Editing a nanobody against a PH domain-containing protein

The starting design is a nanobody that lies with its CDR3 loop along a strand of the target, a PH domain-containing protein from Eupercaria.

Target sequence: MSKLDEHGKWRKHWFVLCDTSLRYYRDIEAEELNDLDGEIDLASCVNVSDCEVEKNYGLQIQTKRAVFTLSAMTSRIQRNWVKLLKQAIQYNLQ

Starting nanobody: QVQLVESGGGLAKPGGSLRLSCVATGTFDSIKNAGWYRQAPGKDRELVAEITSGGSTNYADSVKGRFTISRDDAKNAVYLQMSDLKSEDTAVYYCNIVVIFIGDDYKLERNYWGQGTRVTVSS

The two are predicted to dock like this:
């Protein structure tokens, strides 16, 4: 998937979904070196929804502090990510 | 679905030994981190031992030199060898395993807990 950065540019990342966070790395090699590009705290997450983006298939992660915009290459990948993130949010509310 | 099956608990005398086993069943790609926790009556759950995918281990001070954690990735199993057991080791022991699922564009890490196995050490 790609993530929209603070300058409005799309950056490609390797995403690792953990119980309490969504971590993202430049690629798989960066993950092996623990060289993190960023992290989204799922415990503070209030909503995940699909959204319209210029190209591909978008989704938004809304937290108490920020909104993160991601895009997937296919509708199937986007729907799967929305489902996984919604499940992770519910797990954190337990 | 992933489930953890714990075994090996029971009654022991002081100075005795027990070996706990935890087997992860279901569909997943690998085990990342695994560990054993325990909860004595009236106390909070505490870490006993943990082992990483690379084999690095960490132990609570109260069990160092007496307990040994190990893993068998071919069997998806994690073990706790308990030796020189003391009455203070009496607790319910819980297996904790972080499993990895690998998708086309992502990696999923999920934490699972066993239901607990009781260890009682009494004279």
């Amino acid at each position: 998937m790609s993530k929209l950065d603070e300058h409005g540019k799309w950056r490609k990342h390797w995403f690792v979904l953990c119980d309490t966070s969504l971590r993202y790395y430049r690629d798989i090699e960066a993950e092996e070196l623990n060289d993190l590009d960023g992290e989204i705290d799922l415990a503070s997450c209030v909503n995940v929804s699909d959204c319209e983006v210029e190209k591909n298939y978008g989704l938004q992660i809304q937290t108490k502090r920020a909104v993160f915009t991601l895009s997937a290459m296919t509708s199937r990948i986007q729907r799967n990510w929305v489902k996984l993130l919604k499940q992770a949010i519910q797990y954190n509310l337990q | 679905q992933v489930q953890l099956v714990e075994s090996g608990g029971g009654l022991a005398k002081p100075g005795g030994s027990l070996r706990l086993s935890c087997v992860a069943t279901g569909t997943f790609d690998s085990i990342k981190n695994a560990g054993w926790y325990r909860q004595a009556p009236g106390k909070d759950r505490e870490l006993v031992a943990e082992i990483t995918s690379g084999g690095s281990t960490n132990y609570a001070d109260s069990v160092k030199g007496r307990f040994t954690i190990s893993r068998d990735d071919a069997k998806n199993a994690v073990y706790l060898q308990m030796s020189d057991l003391k009455s203070e080791d009496t607790a319910v022991y819980y297996c904790n395993i972080v499993v990895i699922f690998i998708g086309d564009d992502y990696k999923l890490e999920r934490n699972y807990w066993g239901q607990g196995t009781r260890v009682t050490v009494s004279s």

Numbering is sequential along each chain, with no antibody scheme. The binder's K107 and E109 make backbone hydrogen bonds to the target strand around L17, while its Y106 and L108 reach a target helix at L84. All edited residues belong to the binder's CDR3, and the partners named for them belong to the target.

Computation, not experiment, supplies every structure here and decides whether an edit helps, harms or preserves binding. Each round edits the parent, the best design so far, and only an improvement is carried forward.

Round 1. What do E109F and R110K do together? E109 lies against V16 and C18 and bonds to the L17 backbone, close to the like-charged E31. R110 only grazes D19, L84 and Q87.

Prediction: The modelled interaction gets weaker. The variant cannot be placed reliably, so contacts do not explain the loss.

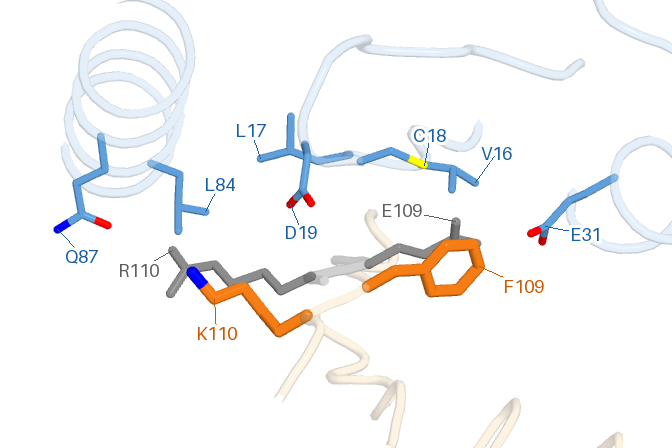
E109F and R110K near target V16, C18 and D19, with old side chains gray, new ones orange and target residues blue. Each close-up shows one of several predicted models, with close polar atoms joined by dashes; only those that persist from model to model count as bonds in the text.

Round 2. How do D104F and D105V fare? D104 has no consistent partner, and D105 just brushes M1, W14 and I77.

Prediction: This is a poorer predicted binder. Two acids become hydrophobic, but there is no dependable pose to show which matters.

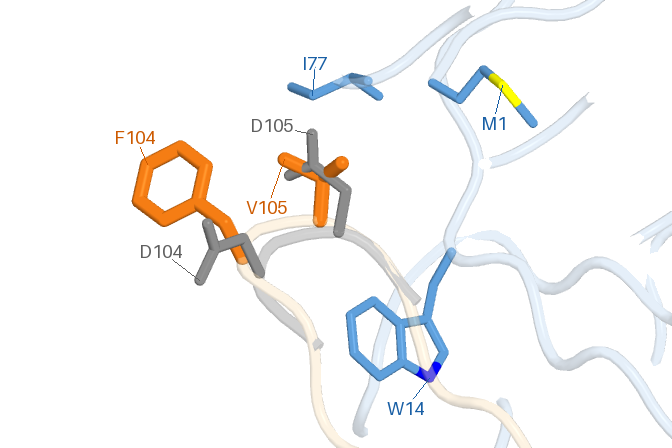
D104F and D105V with target M1, W14 and I77.

Round 3. R110 makes only glancing contact with D19, L84 and Q87. What if R110G removes its side chain?

Prediction: The design is less likely to bind, by the model. Its placement is uncertain, though glycine may leave the loop too flexible.

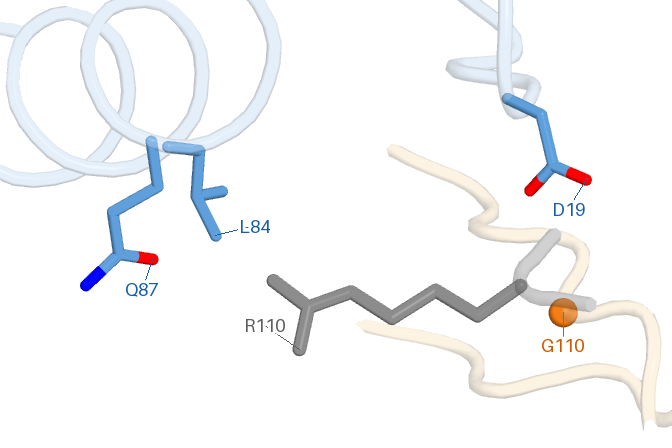
R110G with target D19, L84 and Q87.

Round 4. What follows from K107L with N111L? K107 rests against W14 and V16, forms a salt bridge with E31, and bonds to the backbone of F15 and L17. The N111 backbone bonds to D19.

Prediction: The variant is predicted to bind more weakly. No trustworthy pose emerges. Leucine cannot keep the salt bridge, a plausible cost, but N111L may contribute too.

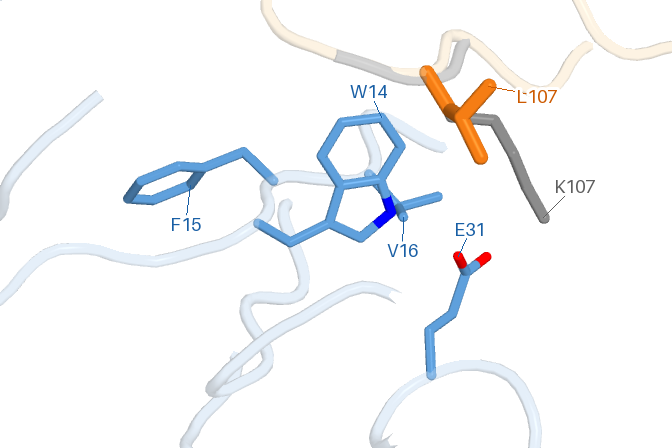
K107L with target W14, F15, V16 and E31.

Round 5. What does R110W do where arginine skims D19, L84 and Q87?

Prediction: Modelled binding is about unchanged, so the parent stays. Tryptophan meets C18, D19, A88 and Y91, and the binder's N111 adds a hydrogen bond and close contact with D19. The extra contacts bring no clear gain here.

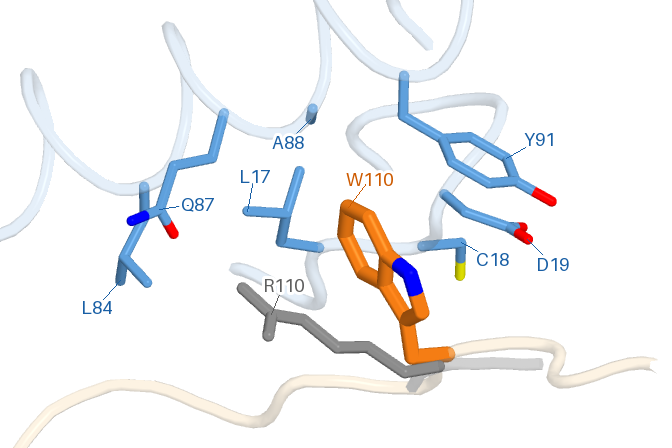
R110W with target C18, D19, A88 and Y91.

Round 6. Y106 leans on W81 and L84 of the target helix. What comes of Y106M?

Prediction: The modelled interaction gets stronger, and Y106M joins the parent. Methionine keeps both partners, and the binder's D104 now touches I77. A flexible, nonpolar chain may fit this hydrophobic patch more easily than a rigid ring.

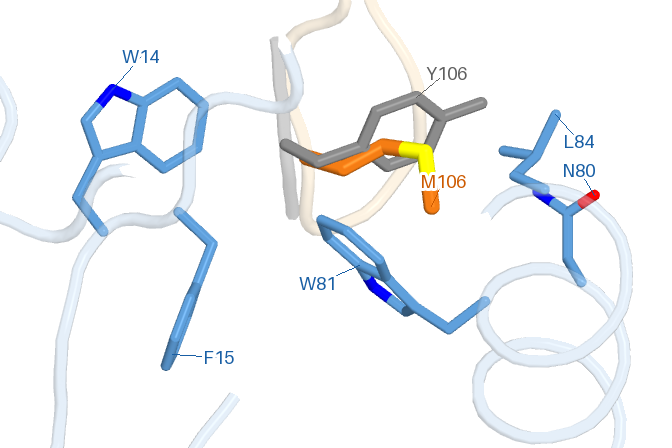
Y106M with target N80, W81 and L84.

Round 7. What about L108Y with R110T? L108 contacts L17 and L84, while R110 lightly touches D19, L84 and Q87.

Prediction: The pair is inferior by the score. Tyrosine keeps leucine's partners, and threonine hydrogen-bonds to D19. The contacts show no obvious cause, though the larger ring might crowd the space between strand and helix.

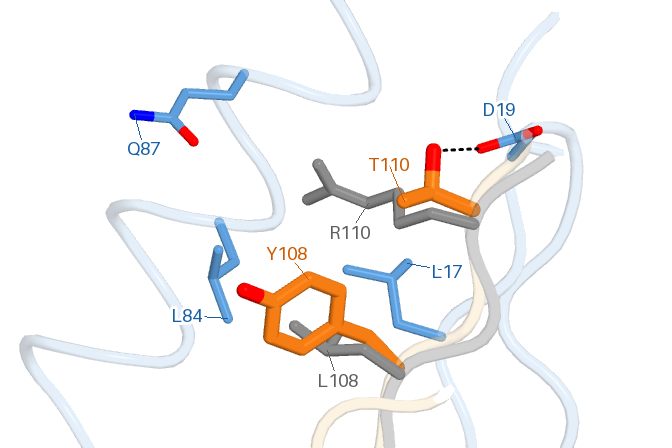
L108Y and R110T with target L17, D19 and L84.

Round 8. E109 follows the strand from V16 to C18, near the acidic E31, and R110 grazes D19. How do E109H and R110V change things?

Prediction: This is a far poorer predicted binder, and it has no reliable pose. Any relief of charge repulsion is apparently outweighed, but the two edits cannot be separated.

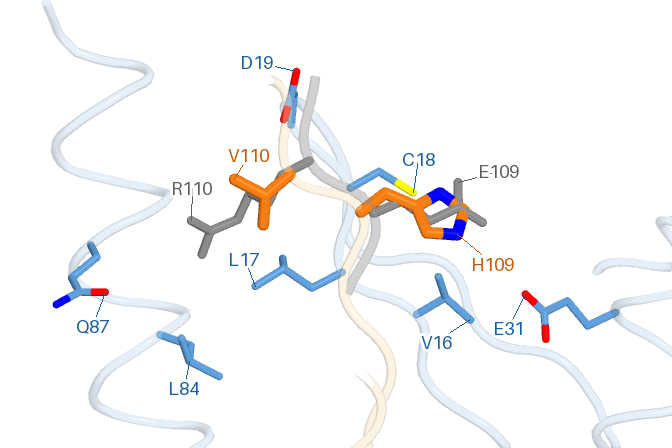
E109H and R110V with target V16, C18, D19 and E31.

Round 9. In the current parent, D104 forms a salt bridge with R76 and touches I77. What is the effect of D104N?

Prediction: The modelled interaction weakens. Asparagine holds no steady contact, and the binder's D105 loses its hydrogen bond to the M1 backbone. Since the side chain's size hardly changes, the negative charge probably matters.

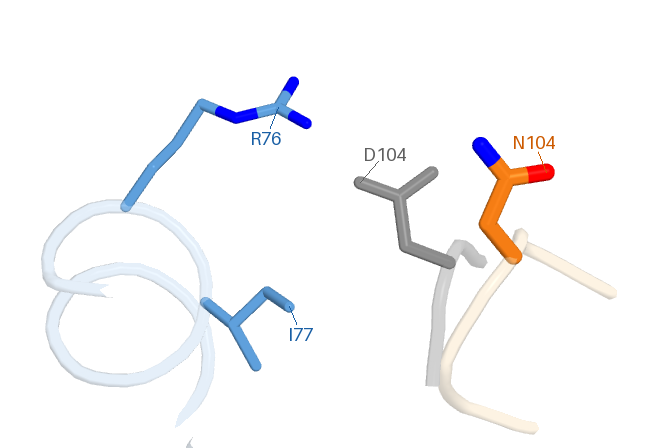
D104N with target R76 and I77.

Round 10. What happens when D104E accompanies R110W? D104 meets R76 and I77, while R110 still only brushes D19, L84 and Q87.

Prediction: The design is predicted to bind more tightly, and both edits enter the parent. Glutamate keeps the salt bridge and the I77 contact, and tryptophan covers L17, C18, D19 and A88. R110W was neutral in an earlier parent, so the longer acid or the combination may be responsible.

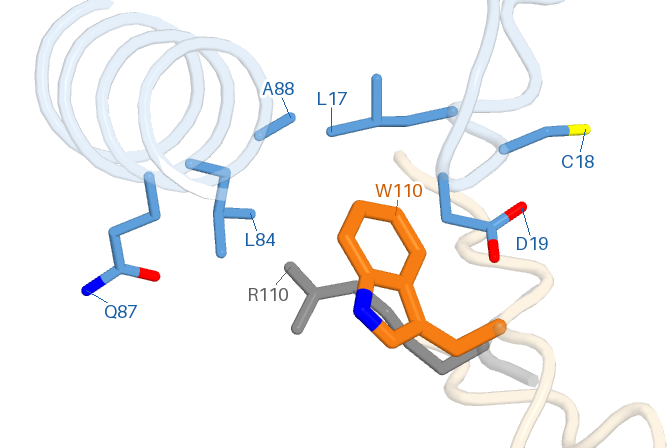
R110W with target L17, C18, D19 and A88.

Round 11. How do M106Y and N111H fare? M106 sits against N80, W81 and L84, and N111 touches and hydrogen-bonds to D19.

Prediction: The variant is much less likely to bind, by the model. Histidine keeps the D19 contacts, but tyrosine reaches only W81 and L84, and the binder's E104 leaves I77. This fits the preference for methionine in round 6, although N111H may share the blame.

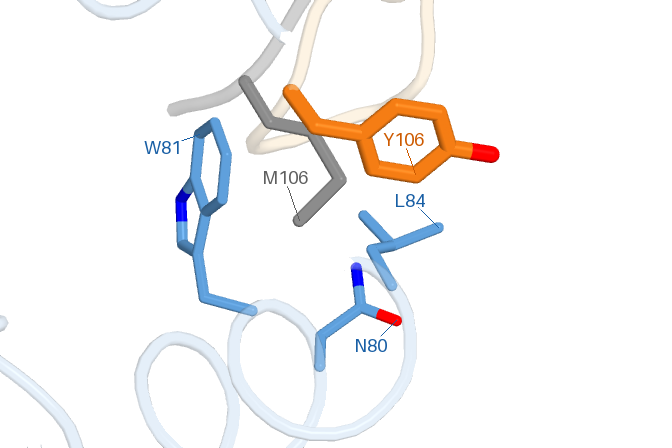
M106Y with target N80, W81 and L84.

Round 12. W110 spans L17, C18, D19 and A88. What does W110L do?

Prediction: It gives a poorer predicted binder. Leucine merely grazes L17 and D19. The binder also loses the D105 backbone bond to W81 and the M106 contact with N80, suggesting that the broad ring helps seat the whole loop.

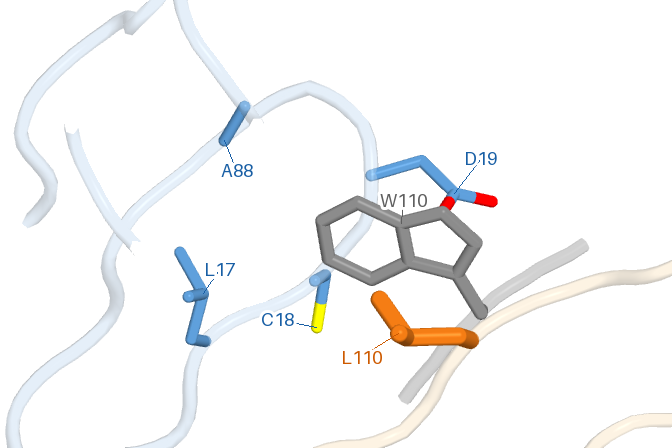
W110L with target L17, C18, D19 and A88.

Round 13. What if W110V replaces that same tryptophan?

Prediction: The modelled interaction gets far weaker. Valine scarcely reaches D19. The binder's K107 gains a backbone bond to F15, but the losses at D105 and M106 recur, and N111 loses its backbone bond to D19. Valine is probably too short to bridge strand and helix.

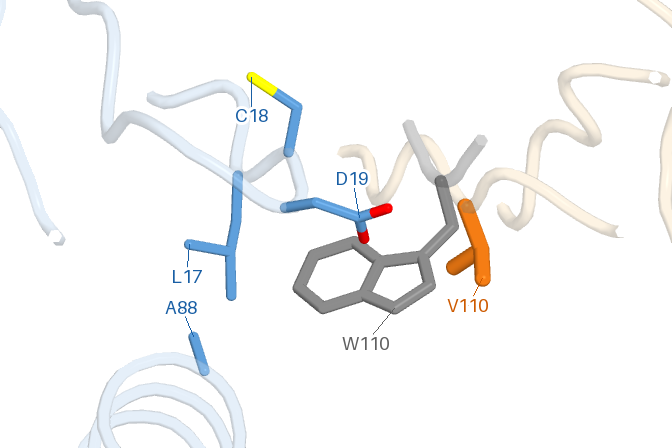
W110V with target L17, C18, D19 and A88.

Round 14. D105 bonds to the M1 backbone, touches I77, and bonds through its own backbone to W81. What comes of D105E?

Prediction: The variant is predicted to bind more weakly. Glutamate keeps only the I77 contact. The charge is the same, so the hydrogen bonds seem to depend on aspartate's shorter reach.

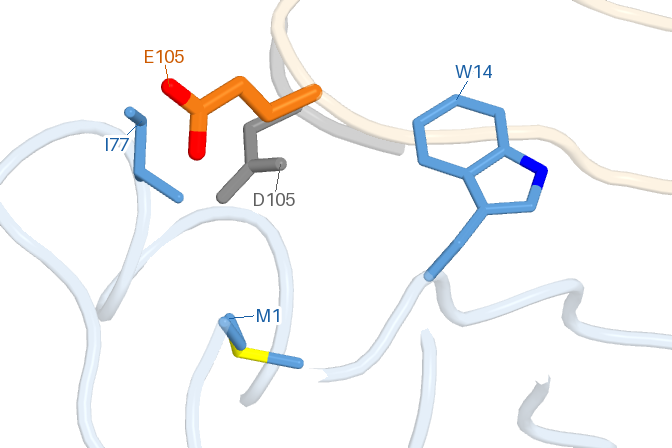
D105E with target M1, W14 and I77.

Round 15. L108 rests against L17 and L84. What is the effect of L108V?

Prediction: This is a better predicted binder, and it becomes the parent. Valine touches only L17, and the binder's W110 gives up its own L17 contact. Those losses do not explain the gain, but a beta-branched residue may favor the extended backbone needed to pair with a strand.

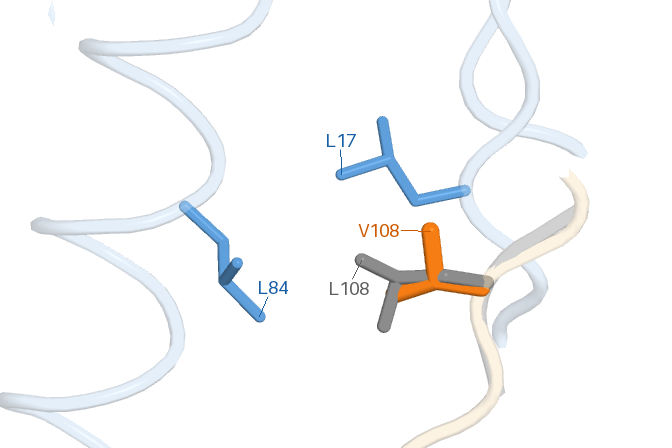
L108V with target L17 and L84.

Round 16. W110 now lies across C18, D19, A88 and Y91. How does W110Y compare?

Prediction: It is inferior by the score. Tyrosine keeps C18 and D19 but misses A88 and Y91, and the binder's N111 sits less snugly against D19. The smaller ring appears unable to cover the helix as well.

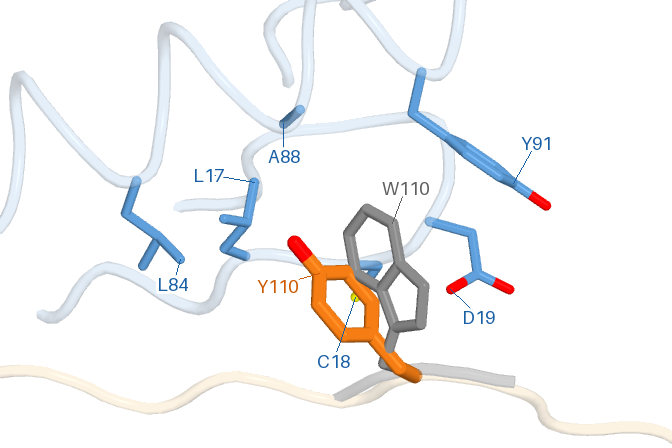
W110Y with target C18, D19, A88 and Y91.

Round 17. What do D105S and E109N do together? D105 engages M1, I77 and W81, while E109 touches V16 and bonds to the L17 backbone near E31.

Prediction: The design is predicted to bind far more weakly. Serine keeps only I77, asparagine keeps only the backbone bond, and the binder's E104 loses I77. Either edit, or both, could be loosening the loop.

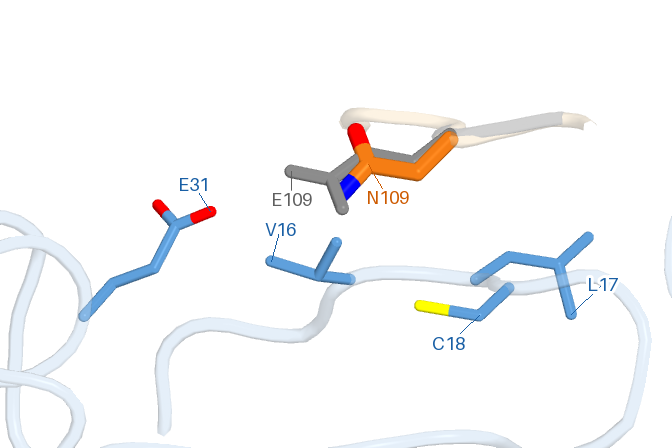
E109N with target V16, L17, C18 and E31.

The best design is the parent made in round 15, carrying D104E, Y106M, L108V and R110W. It is a far better predicted binder than the start, and its modelled interface is moderately confident.

Final nanobody: QVQLVESGGGLAKPGGSLRLSCVATGTFDSIKNAGWYRQAPGKDRELVAEITSGGSTNYADSVKGRFTISRDDAKNAVYLQMSDLKSEDTAVYYCNIVVIFIGEDMKVEWNYWGQGTRVTVSS

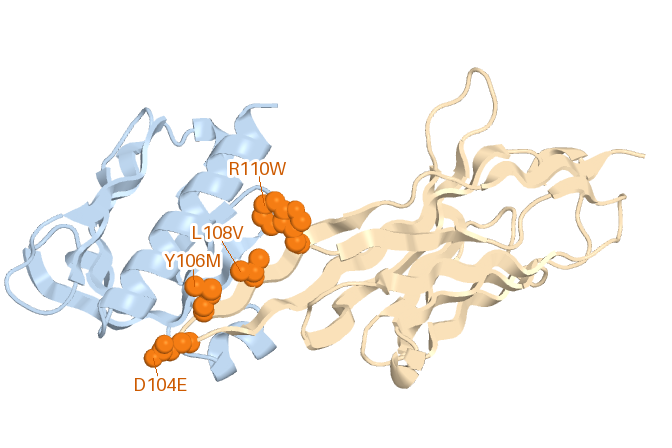
The final complex, with the target pale blue, the binder pale orange and side chains that differ from the start as orange spheres.

Against this target, the predictions favor a CDR3 whose residues 104 to 111 pair with the strand at L17 and cover the neighboring helix. They favor an acid at 104, near target R76 and I77, although its salt bridge is not seen in the final model. They prefer aspartate at 105 for its hydrogen bonds, flexible methionine at 106 against W81 and L84, compact valine at 108, and broad tryptophan at 110, reaching from C18 to Y91. K107, with its salt bridge to E31, E109 along the strand and N111 at D19 look worth keeping, though each is changed only alongside another edit.

The edits to avoid, by the model, are neutralizing 104, lengthening 105, returning tyrosine to 106 and shrinking 110. Fit seems to matter more than added contact, since the smaller valine at 108 improves predicted binding while touching less of the target.